Designing a minibinder for a bacterial TIGR04076 family protein

Target sequence: MKKVKITVVKCGWNQELVDKYATPGLKPCDYNTEGMTFISNGWQKPAGLCDNAWKSMMEYVFALSHGAENFYDGELKNRNAFVASCNDGFRPVSFLIEAMDEDADQMFE

Starting binder sequence: GGEMSEEERERAERMMEIYIILAVRILRRGMTEDEEKVERFIRRLAEDFPEDIGKRLYNILMELAKPIIEELRERKRR

Backbone model:
Amino acid sequence: MKKVKITVVKCGWNQELVDKYATPGLKPCDYNTEGMTFISNGWQKPAGLCDNAWKSMMEYVFALSHGAENFYDGELKNRNAFVASCNDGFRPVSFLIEAMDEDADQMFE
Amino acid sequence: GGEMSEEERERAERMMEIYIILAVRILRRGMTEDEEKVERFIRRLAEDFPEDIGKRLYNILMELAKPIIEELRERKRR
């Protein structure tokens, strides 16, 4: 398995949807900051990564750690990467997920 | 390395089932239509397991991938 780097690349805000559907006082995500980086062993959520973000990306992290490439017939410039977001429709945080050259420990001994 | 205990083997069996679920989901999302890349991915998954469990995982996933790839080719993105 390869290690997988996860980087916060954009903290989004859907102003039109917030205006239409949110109650007053909704605030941007304060859990993530652009540039934050996490390292996964390919199947475990790294400490500090948002649970909702992990739910959205875990299958891609798993696949990238096992040599998956060229997601959706080449949507990404880096063939060993993916861009995912958390599942928040008002303030989606986007993450770059990249397979590393470094091996992770084996899952079974 | 040590030899695998009965408890460790049972855990590996459960993990194989999880791998099947995750792999099928990624394949259905259209990871790729390239059969060589799909086989290589499945082989990499199987390498995480003891040989007997890995062979079963490989055979199961190769059979499941065939109709998935065909369906993706028929839908043809855009």

The structures here are computed rather than measured, so every effect on binding is a prediction.

1. The first variant carries Y19R, R40V and L45S. In the starting binder, Y19 and L45 both rest against target F62 and H66, Y19 also reaches target M107, and R40 forms a salt bridge with target E69. Is the variant predicted to bind more strongly or more weakly than the start? More weakly. No reliable bound arrangement emerges, but an arginine and a small serine probably make poor partners for the target's aromatic rings. The starting design stays.

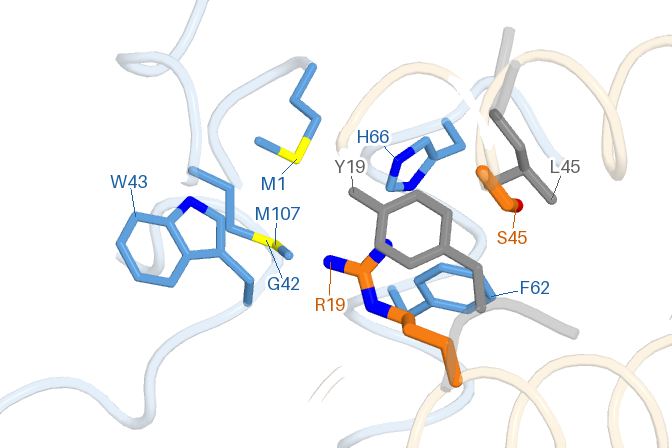
Binder Y19R and L45S near target F62, H66 and M107, with old side chains gray, new ones orange and target residues blue. Each close-up shows one of several predicted models, with close polar atoms joined by dashes; the text goes by what most predictions agree on, which may be fewer bonds.

2. Next come L22K and F41A. Binder L22 touches target F62, while F41 covers target A63, H66 and A68. Which should bind more strongly, this variant or the start? The prediction favors the start. The variant's placement is uncertain, though adding a charge beside a nonpolar surface and removing a large ring could both undermine hydrophobic packing.

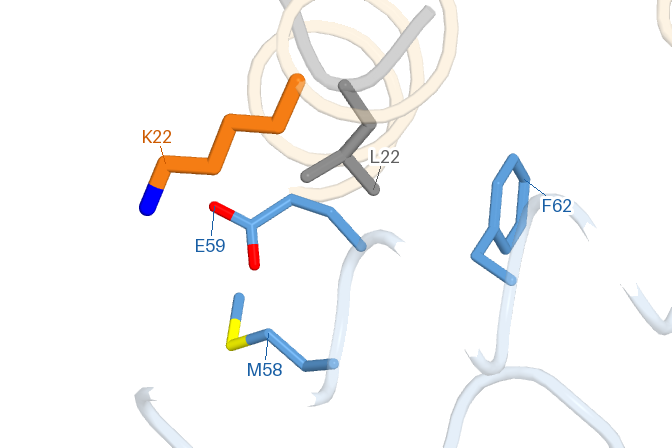
Binder L22K beside target M58, E59 and F62.

3. Now consider R29K and K37L. In the binder's loop, R29 pairs with target E59 and leans on target Y60. On its second helix, K37 touches target E69 but sits near the positive target R79. Do these mutations weaken predicted binding? No, they strengthen it, and both are carried forward. K29 keeps Y60, loses the E59 salt bridge and gains a backbone hydrogen bond with target Y72. L37 lies against target E69 and N70, while binder D48 leaves target M1. Relief of repulsion near R79 may help, but the two mutations cannot be credited separately.

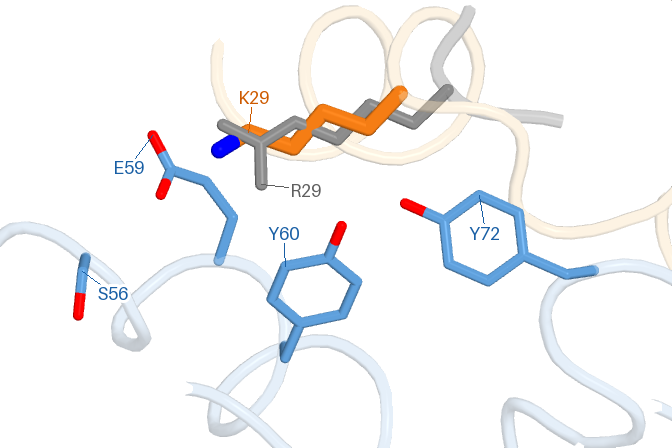
Binder R29K with target E59, Y60 and Y72.

4. This variant combines M16K, I18E, E33T and R44K. Binder M16 has no lasting contact, I18 touches target W43, R44 touches target H66, and E33 makes a backbone hydrogen bond with target D73 despite their shared negative charge. Is it a stronger or weaker binder than the best design so far? Stronger, by prediction, so all four mutations stay. T33 keeps the backbone bond and adds another hydrogen bond to D73. K44 still meets H66, and neither K16 nor E18 holds a steady contact. Replacing a repelling charge with a hydroxyl is a plausible benefit, although it is not tested alone.

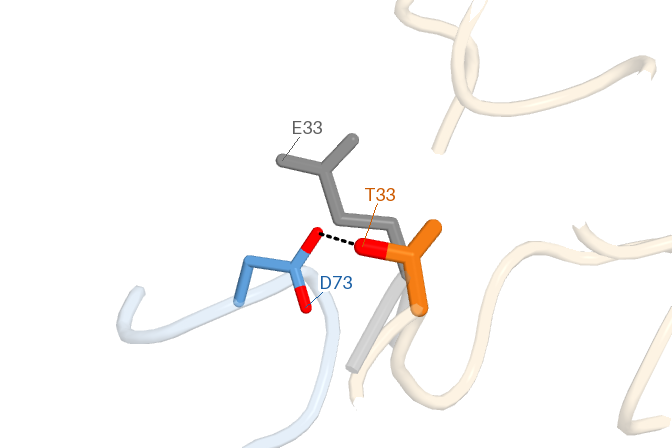
Binder E33T next to target D73.

5. Take E8D, Y19L and L45F. Binder E8 makes no stable contact, Y19 spans target F62, H66 and M107, and L45 shares F62 and H66. How does the variant rank against the best design so far? Its predicted binding is far weaker. Neither D8 nor L19 holds onto the target, while F45 keeps the leucine's partners. Binder M15 also loses target W43 and M107, and I26 loses target Y60, though L22 and K29 pick up target E59. Leucine may be too short to replace the tyrosine, loosening the first helix.

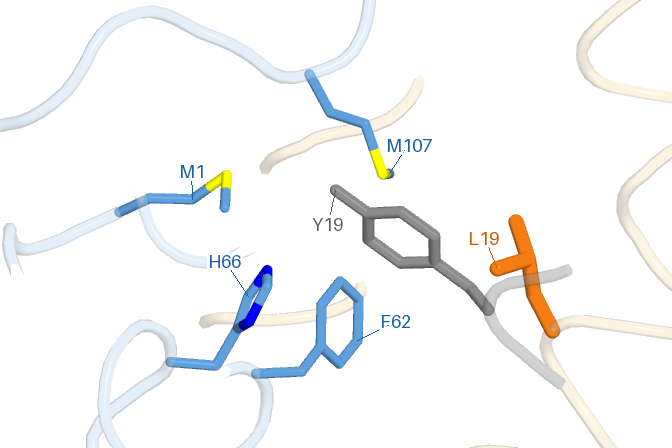
Binder Y19L near target F62, H66 and M107.

6. Here the mutations are M15Q, Y19Q, R25E and K44M. Binder M15 nestles among target W43, M107 and F108, and Y19 meets target F62, H66 and M107. R25 pairs with target E59, and K44 touches target H66. Does this set weaken the binder? Yes, greatly in the prediction, which finds no dependable pose. The glutamines probably sacrifice nonpolar packing, and E25 may repel E59.

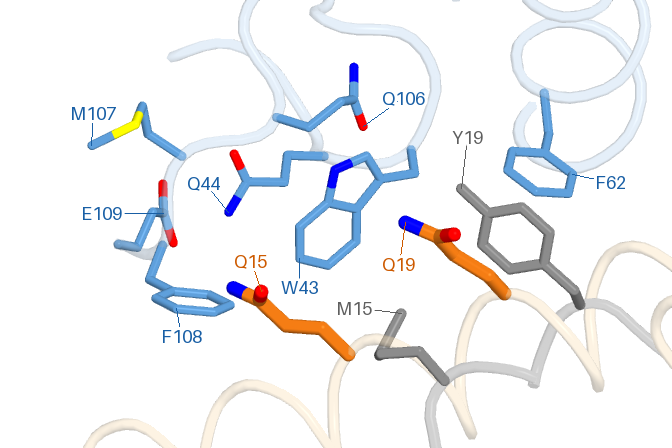
Binder Y19Q and M15Q with target W43, F62, M107 and F108.

7. Now try G1S, M15I and T32P. Binder G1 has no regular partner, M15 contacts target W43, M107 and F108, and T32 hydrogen-bonds to target D73. Stronger or weaker than the best design so far? Much weaker, as modelled. S1 stays free, I15 keeps M107 and F108 but loses W43, and P32 rests on target N70. Binder K29 gains a salt bridge to target E59, while M31 loses its backbone bond to target Y72. Isoleucine branches close to the backbone and may lack the reach of methionine, though the loop changes complicate that reading.

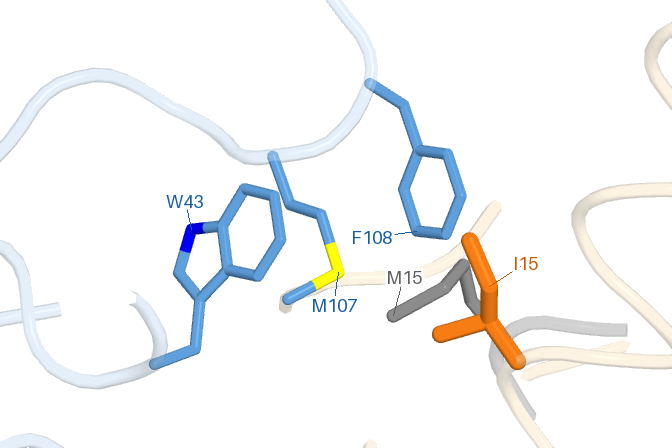
Binder M15I among target W43, M107 and F108.

8. The next variant has R25H, F41I and D48Q. Binder R25 pairs with target E59, F41 lies over target A63, H66 and A68, and D48 touches target M1 and hydrogen-bonds to H66. Which is expected to bind more strongly, the variant or the best design so far? The best design so far, by a wide margin. The variant cannot be placed with confidence. Losing the flat ring at 41 or the carboxylate at 48 could disturb the fit around H66.

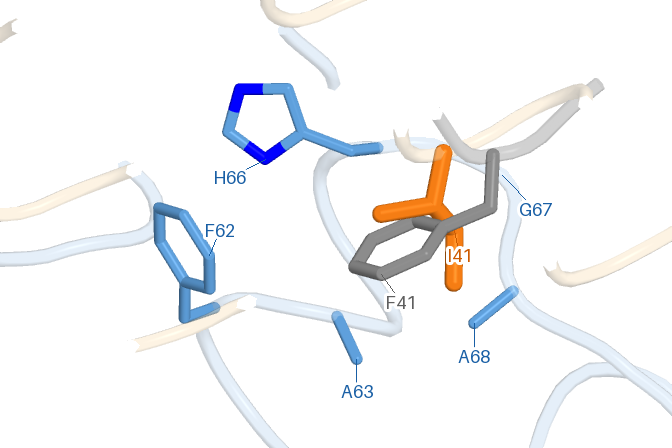
Binder F41I, overlaid on the earlier design's pose, with target A63, H66 and A68.

9. Consider M15I, R25S, L37F and L45F together. Binder M15 sits against target W43, M107 and F108, R25 pairs with target E59, L37 touches target E69, and L45 meets target F62 and H66. Does predicted binding fall? Yes, sharply, and no trustworthy complex remains to inspect. M15I and L45F have each appeared in another much weaker variant, which casts suspicion on both without isolating either.

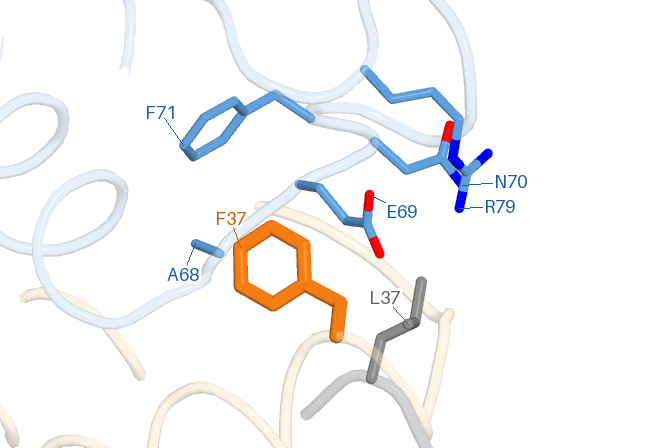
Binder L37F near target E69, N70 and R79.

10. This variant brings M31H, F41A, L45K and R78E. Binder M31 touches target A68 and F71 and bonds backbone to backbone with target Y72. F41 and L45 flank target H66, and R78 forms a salt bridge with target E75. Is the result stronger or weaker than the best design so far? Far weaker, the prediction says. Its binding geometry is unresolved, but making three hydrophobic side chains smaller or more polar probably strips away much of the packing.

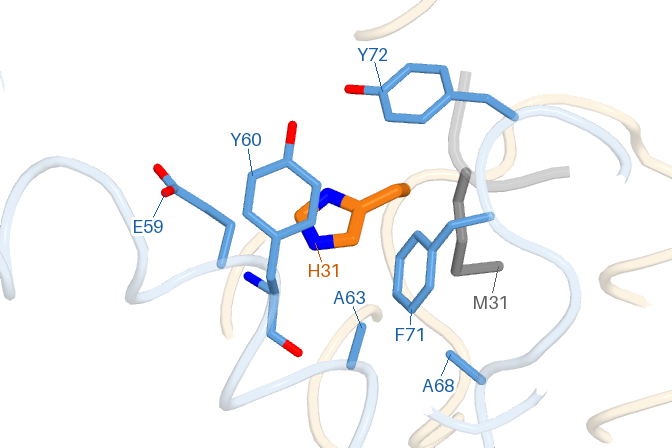
Binder M31H, superimposed on the earlier design's pose, with target A68, F71 and Y72.

11. Next are R11E, T32P and L72K. Binder R11 and L72 have no steady target partners, and T32 hydrogen-bonds to target D73. Which ranks higher in predicted binding, this variant or the best design so far? The variant, and its three mutations are carried forward. E11 grazes target F108, P32 rests on target N70, and K72 stays free. Binder K29 gains a salt bridge to target E59 and G30 a backbone hydrogen bond to target Y60, while M31 lets go of target F71 and Y72. Proline may settle the loop, or the charge changes may help. Since T32P is tolerated here, M15I becomes the likelier cause of the loss in variant 7.

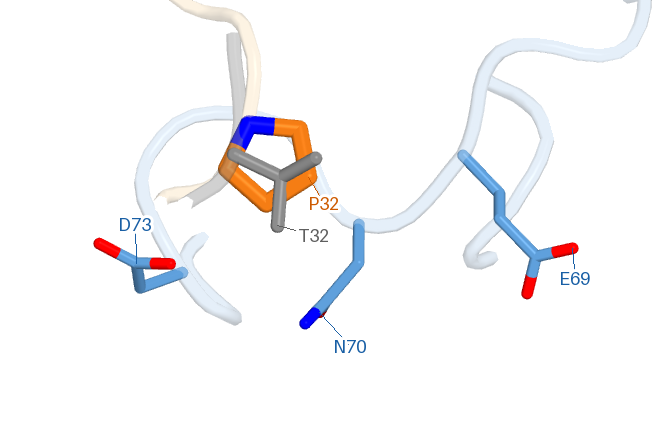
Binder T32P beside target E69, N70 and D73.

12. Now take R25G and E51P. Binder R25 lies against target E59 in a salt bridge, whereas E51, on the third helix, has no lasting contact. Do these mutations weaken the binder? No, predicted binding is about unchanged, and they are not kept. G25 only brushes E59, and P51 stays off the target. Binder K29 shifts its packing from target Y60 to E59, which may make up for the missing arginine.

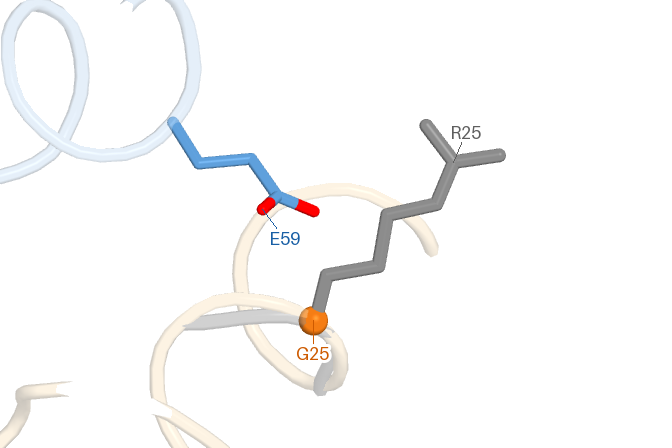
Binder R25G opposite target E59.

13. This variant joins M15L, R25A, G30F and L37V. Binder M15 meets target W43, M107 and F108, R25 pairs with target E59, G30 makes backbone hydrogen bonds with target Y60 and Y72, and L37 touches target E69. Stronger or weaker than the best design so far? Weaker, as computed. F30 spreads over target E59, Y60, A63, F71 and Y72 but loses the bond to Y60. V37 keeps E69, A25 scarcely reaches E59, and L15 retains only F108. Binder L22 and I26 change partners, and Y19 loses target H66. The ring's added packing apparently fails to offset the losses along the first helix, and its bulk might contribute to them.

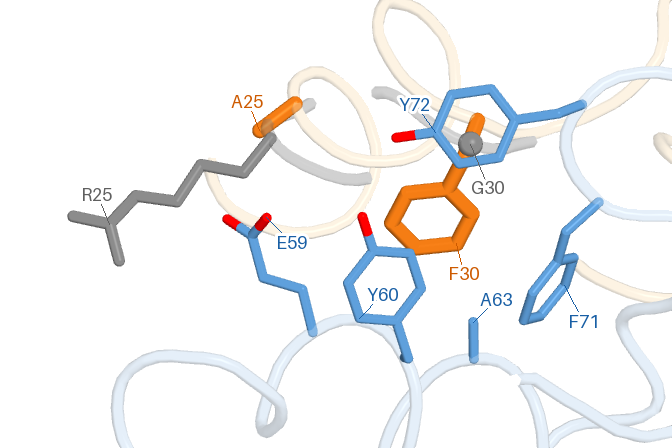
Binder G30F and R25A with target E59, Y60, A63, F71 and Y72.

14. Try E11D and F41M. Binder E11 skims target F108, and F41 covers target A63, H66 and A68. Which should bind more strongly, the variant or the best design so far? Neither, since they look equivalent in the prediction, and the design stays as it is. D11 and M41 keep the same partners, and binder M31 regains target F71. Methionine seems large and flexible enough to stand in for the ring, whereas alanine and isoleucine appear here only in variants with poorer predictions.

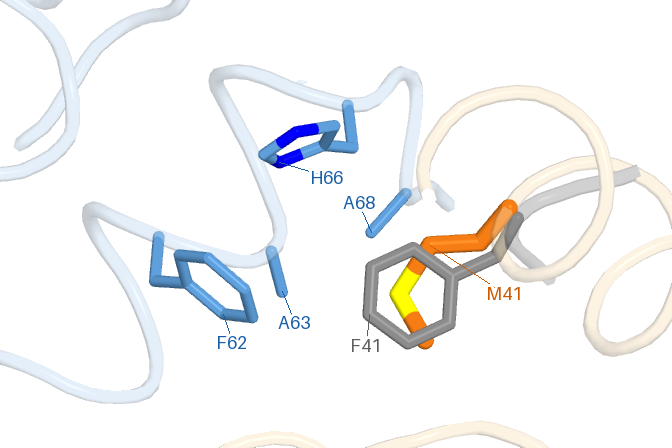
Binder F41M against target F62, A63, H66 and A68.

15. Here we have E11R, M31G, P32S and L37D. Binder E11 lightly touches target F108, while M31, P32 and L37 rest on target A68, N70 and E69, respectively. Does this set weaken predicted binding? Yes, it does. R11 still grazes F108, G31 only brushes target F71, and S32 adds a hydrogen bond to N70. D37 gains a salt bridge with target R79 but sits close to the negative E69. Binder L22 loses target W43, and I26 loses F71. Lost methionine packing and the new repulsion may outweigh the polar gains.

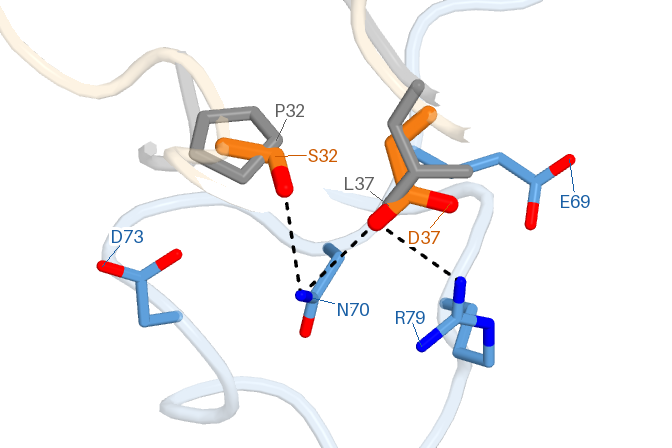
Binder L37D and P32S near target E69, N70, D73 and R79.

16. Now consider E3N, R25G and R43K. Of these binder residues, only R25 steadily engages the target, through its salt bridge with E59. Is the variant stronger or weaker than the best design so far? Neither: it is predicted to be about on par, and is set aside. N3 and K43 find no partner, G25 hardly meets E59, and binder K29 again moves from target Y60 toward E59. The repeat suggests that R25 is dispensable in this setting.

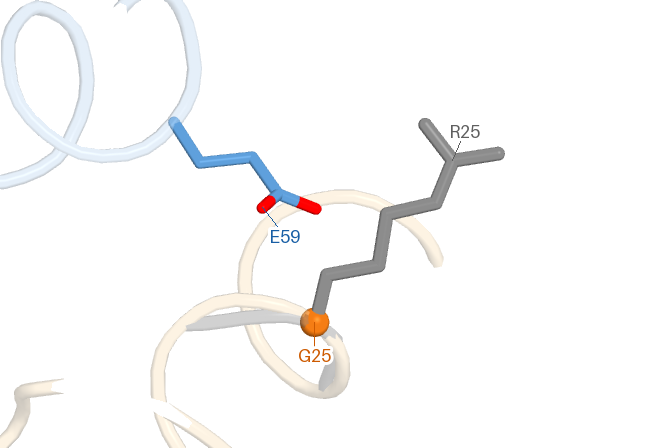
Binder R25G and the neighboring target E59.

17. This variant carries M4L, E18I, R25G and P32S. Binder M4 touches target F108, E18 grazes target W43, R25 pairs with target E59, and P32 sits on target N70. How does it rank against the best design so far? Their predicted binding is about equal, so nothing is carried forward. L4 leaves F108, I18 settles against W43, and S32 keeps N70 while hydrogen-bonding to target D73. G25 and binder K29 behave as before. Gains and losses may cancel, or each may be small, and proline does not seem essential at 32.

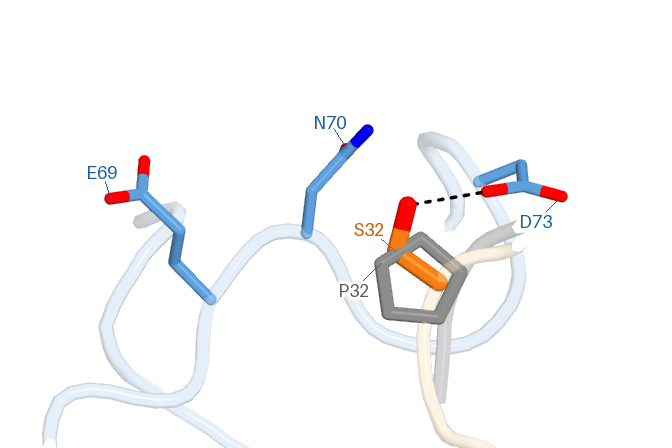
Binder P32S with target E69, N70 and D73.

The best design overall is variant 11, which is predicted to bind far more strongly than the start. It carries R29K and K37L from variant 3, M16K, I18E, E33T and R44K from variant 4, and its own R11E, T32P and L72K.

Final binder sequence: GGEMSEEEREEAERMKEEYIILAVRILRKGMPTDEELVERFIRKLAEDFPEDIGKRLYNILMELAKPIIEEKRERKRR

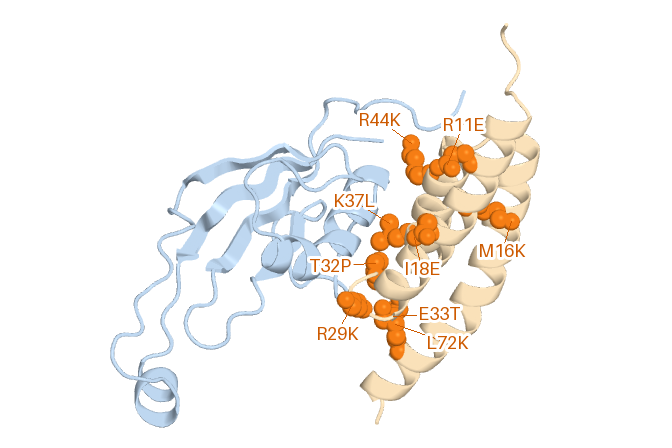
The whole final complex, with the target pale blue, the binder pale orange and the side chains that differ from the start as orange spheres.

So what does this target want from a binder? Because the mutations come in groups, the answer for any one position is an inference. The predictions favor a continuous hydrophobic face. On the binder's first helix, that means a long, flexible M15 against target W43, M107 and F108, and an aromatic Y19 against target W43, F62 and H66, with nonpolar L22 and I26 alongside. On the second helix, it means phenylalanine or methionine at 41 and leucine at 45, around target H66.

In and near the binder's loop, the predictions favor K29 beside target E59, a small G30 bonding through its backbone to target Y60 and Y72, and a nonpolar M31 on target A68. They accept proline or serine at 32, and favor a neutral hydrogen-bonding T33 at target D73 and an uncharged L37 between target E69 and R79. The salt bridge from binder R25 appears optional.

The predictions argue against branched or polar replacements at binder 15, loss of the ring at 19, small or charged residues on the hydrophobic face, and charges placed beside like charges on the target. They also show that a new contact is no assurance of stronger predicted binding when existing packing is lost along with it.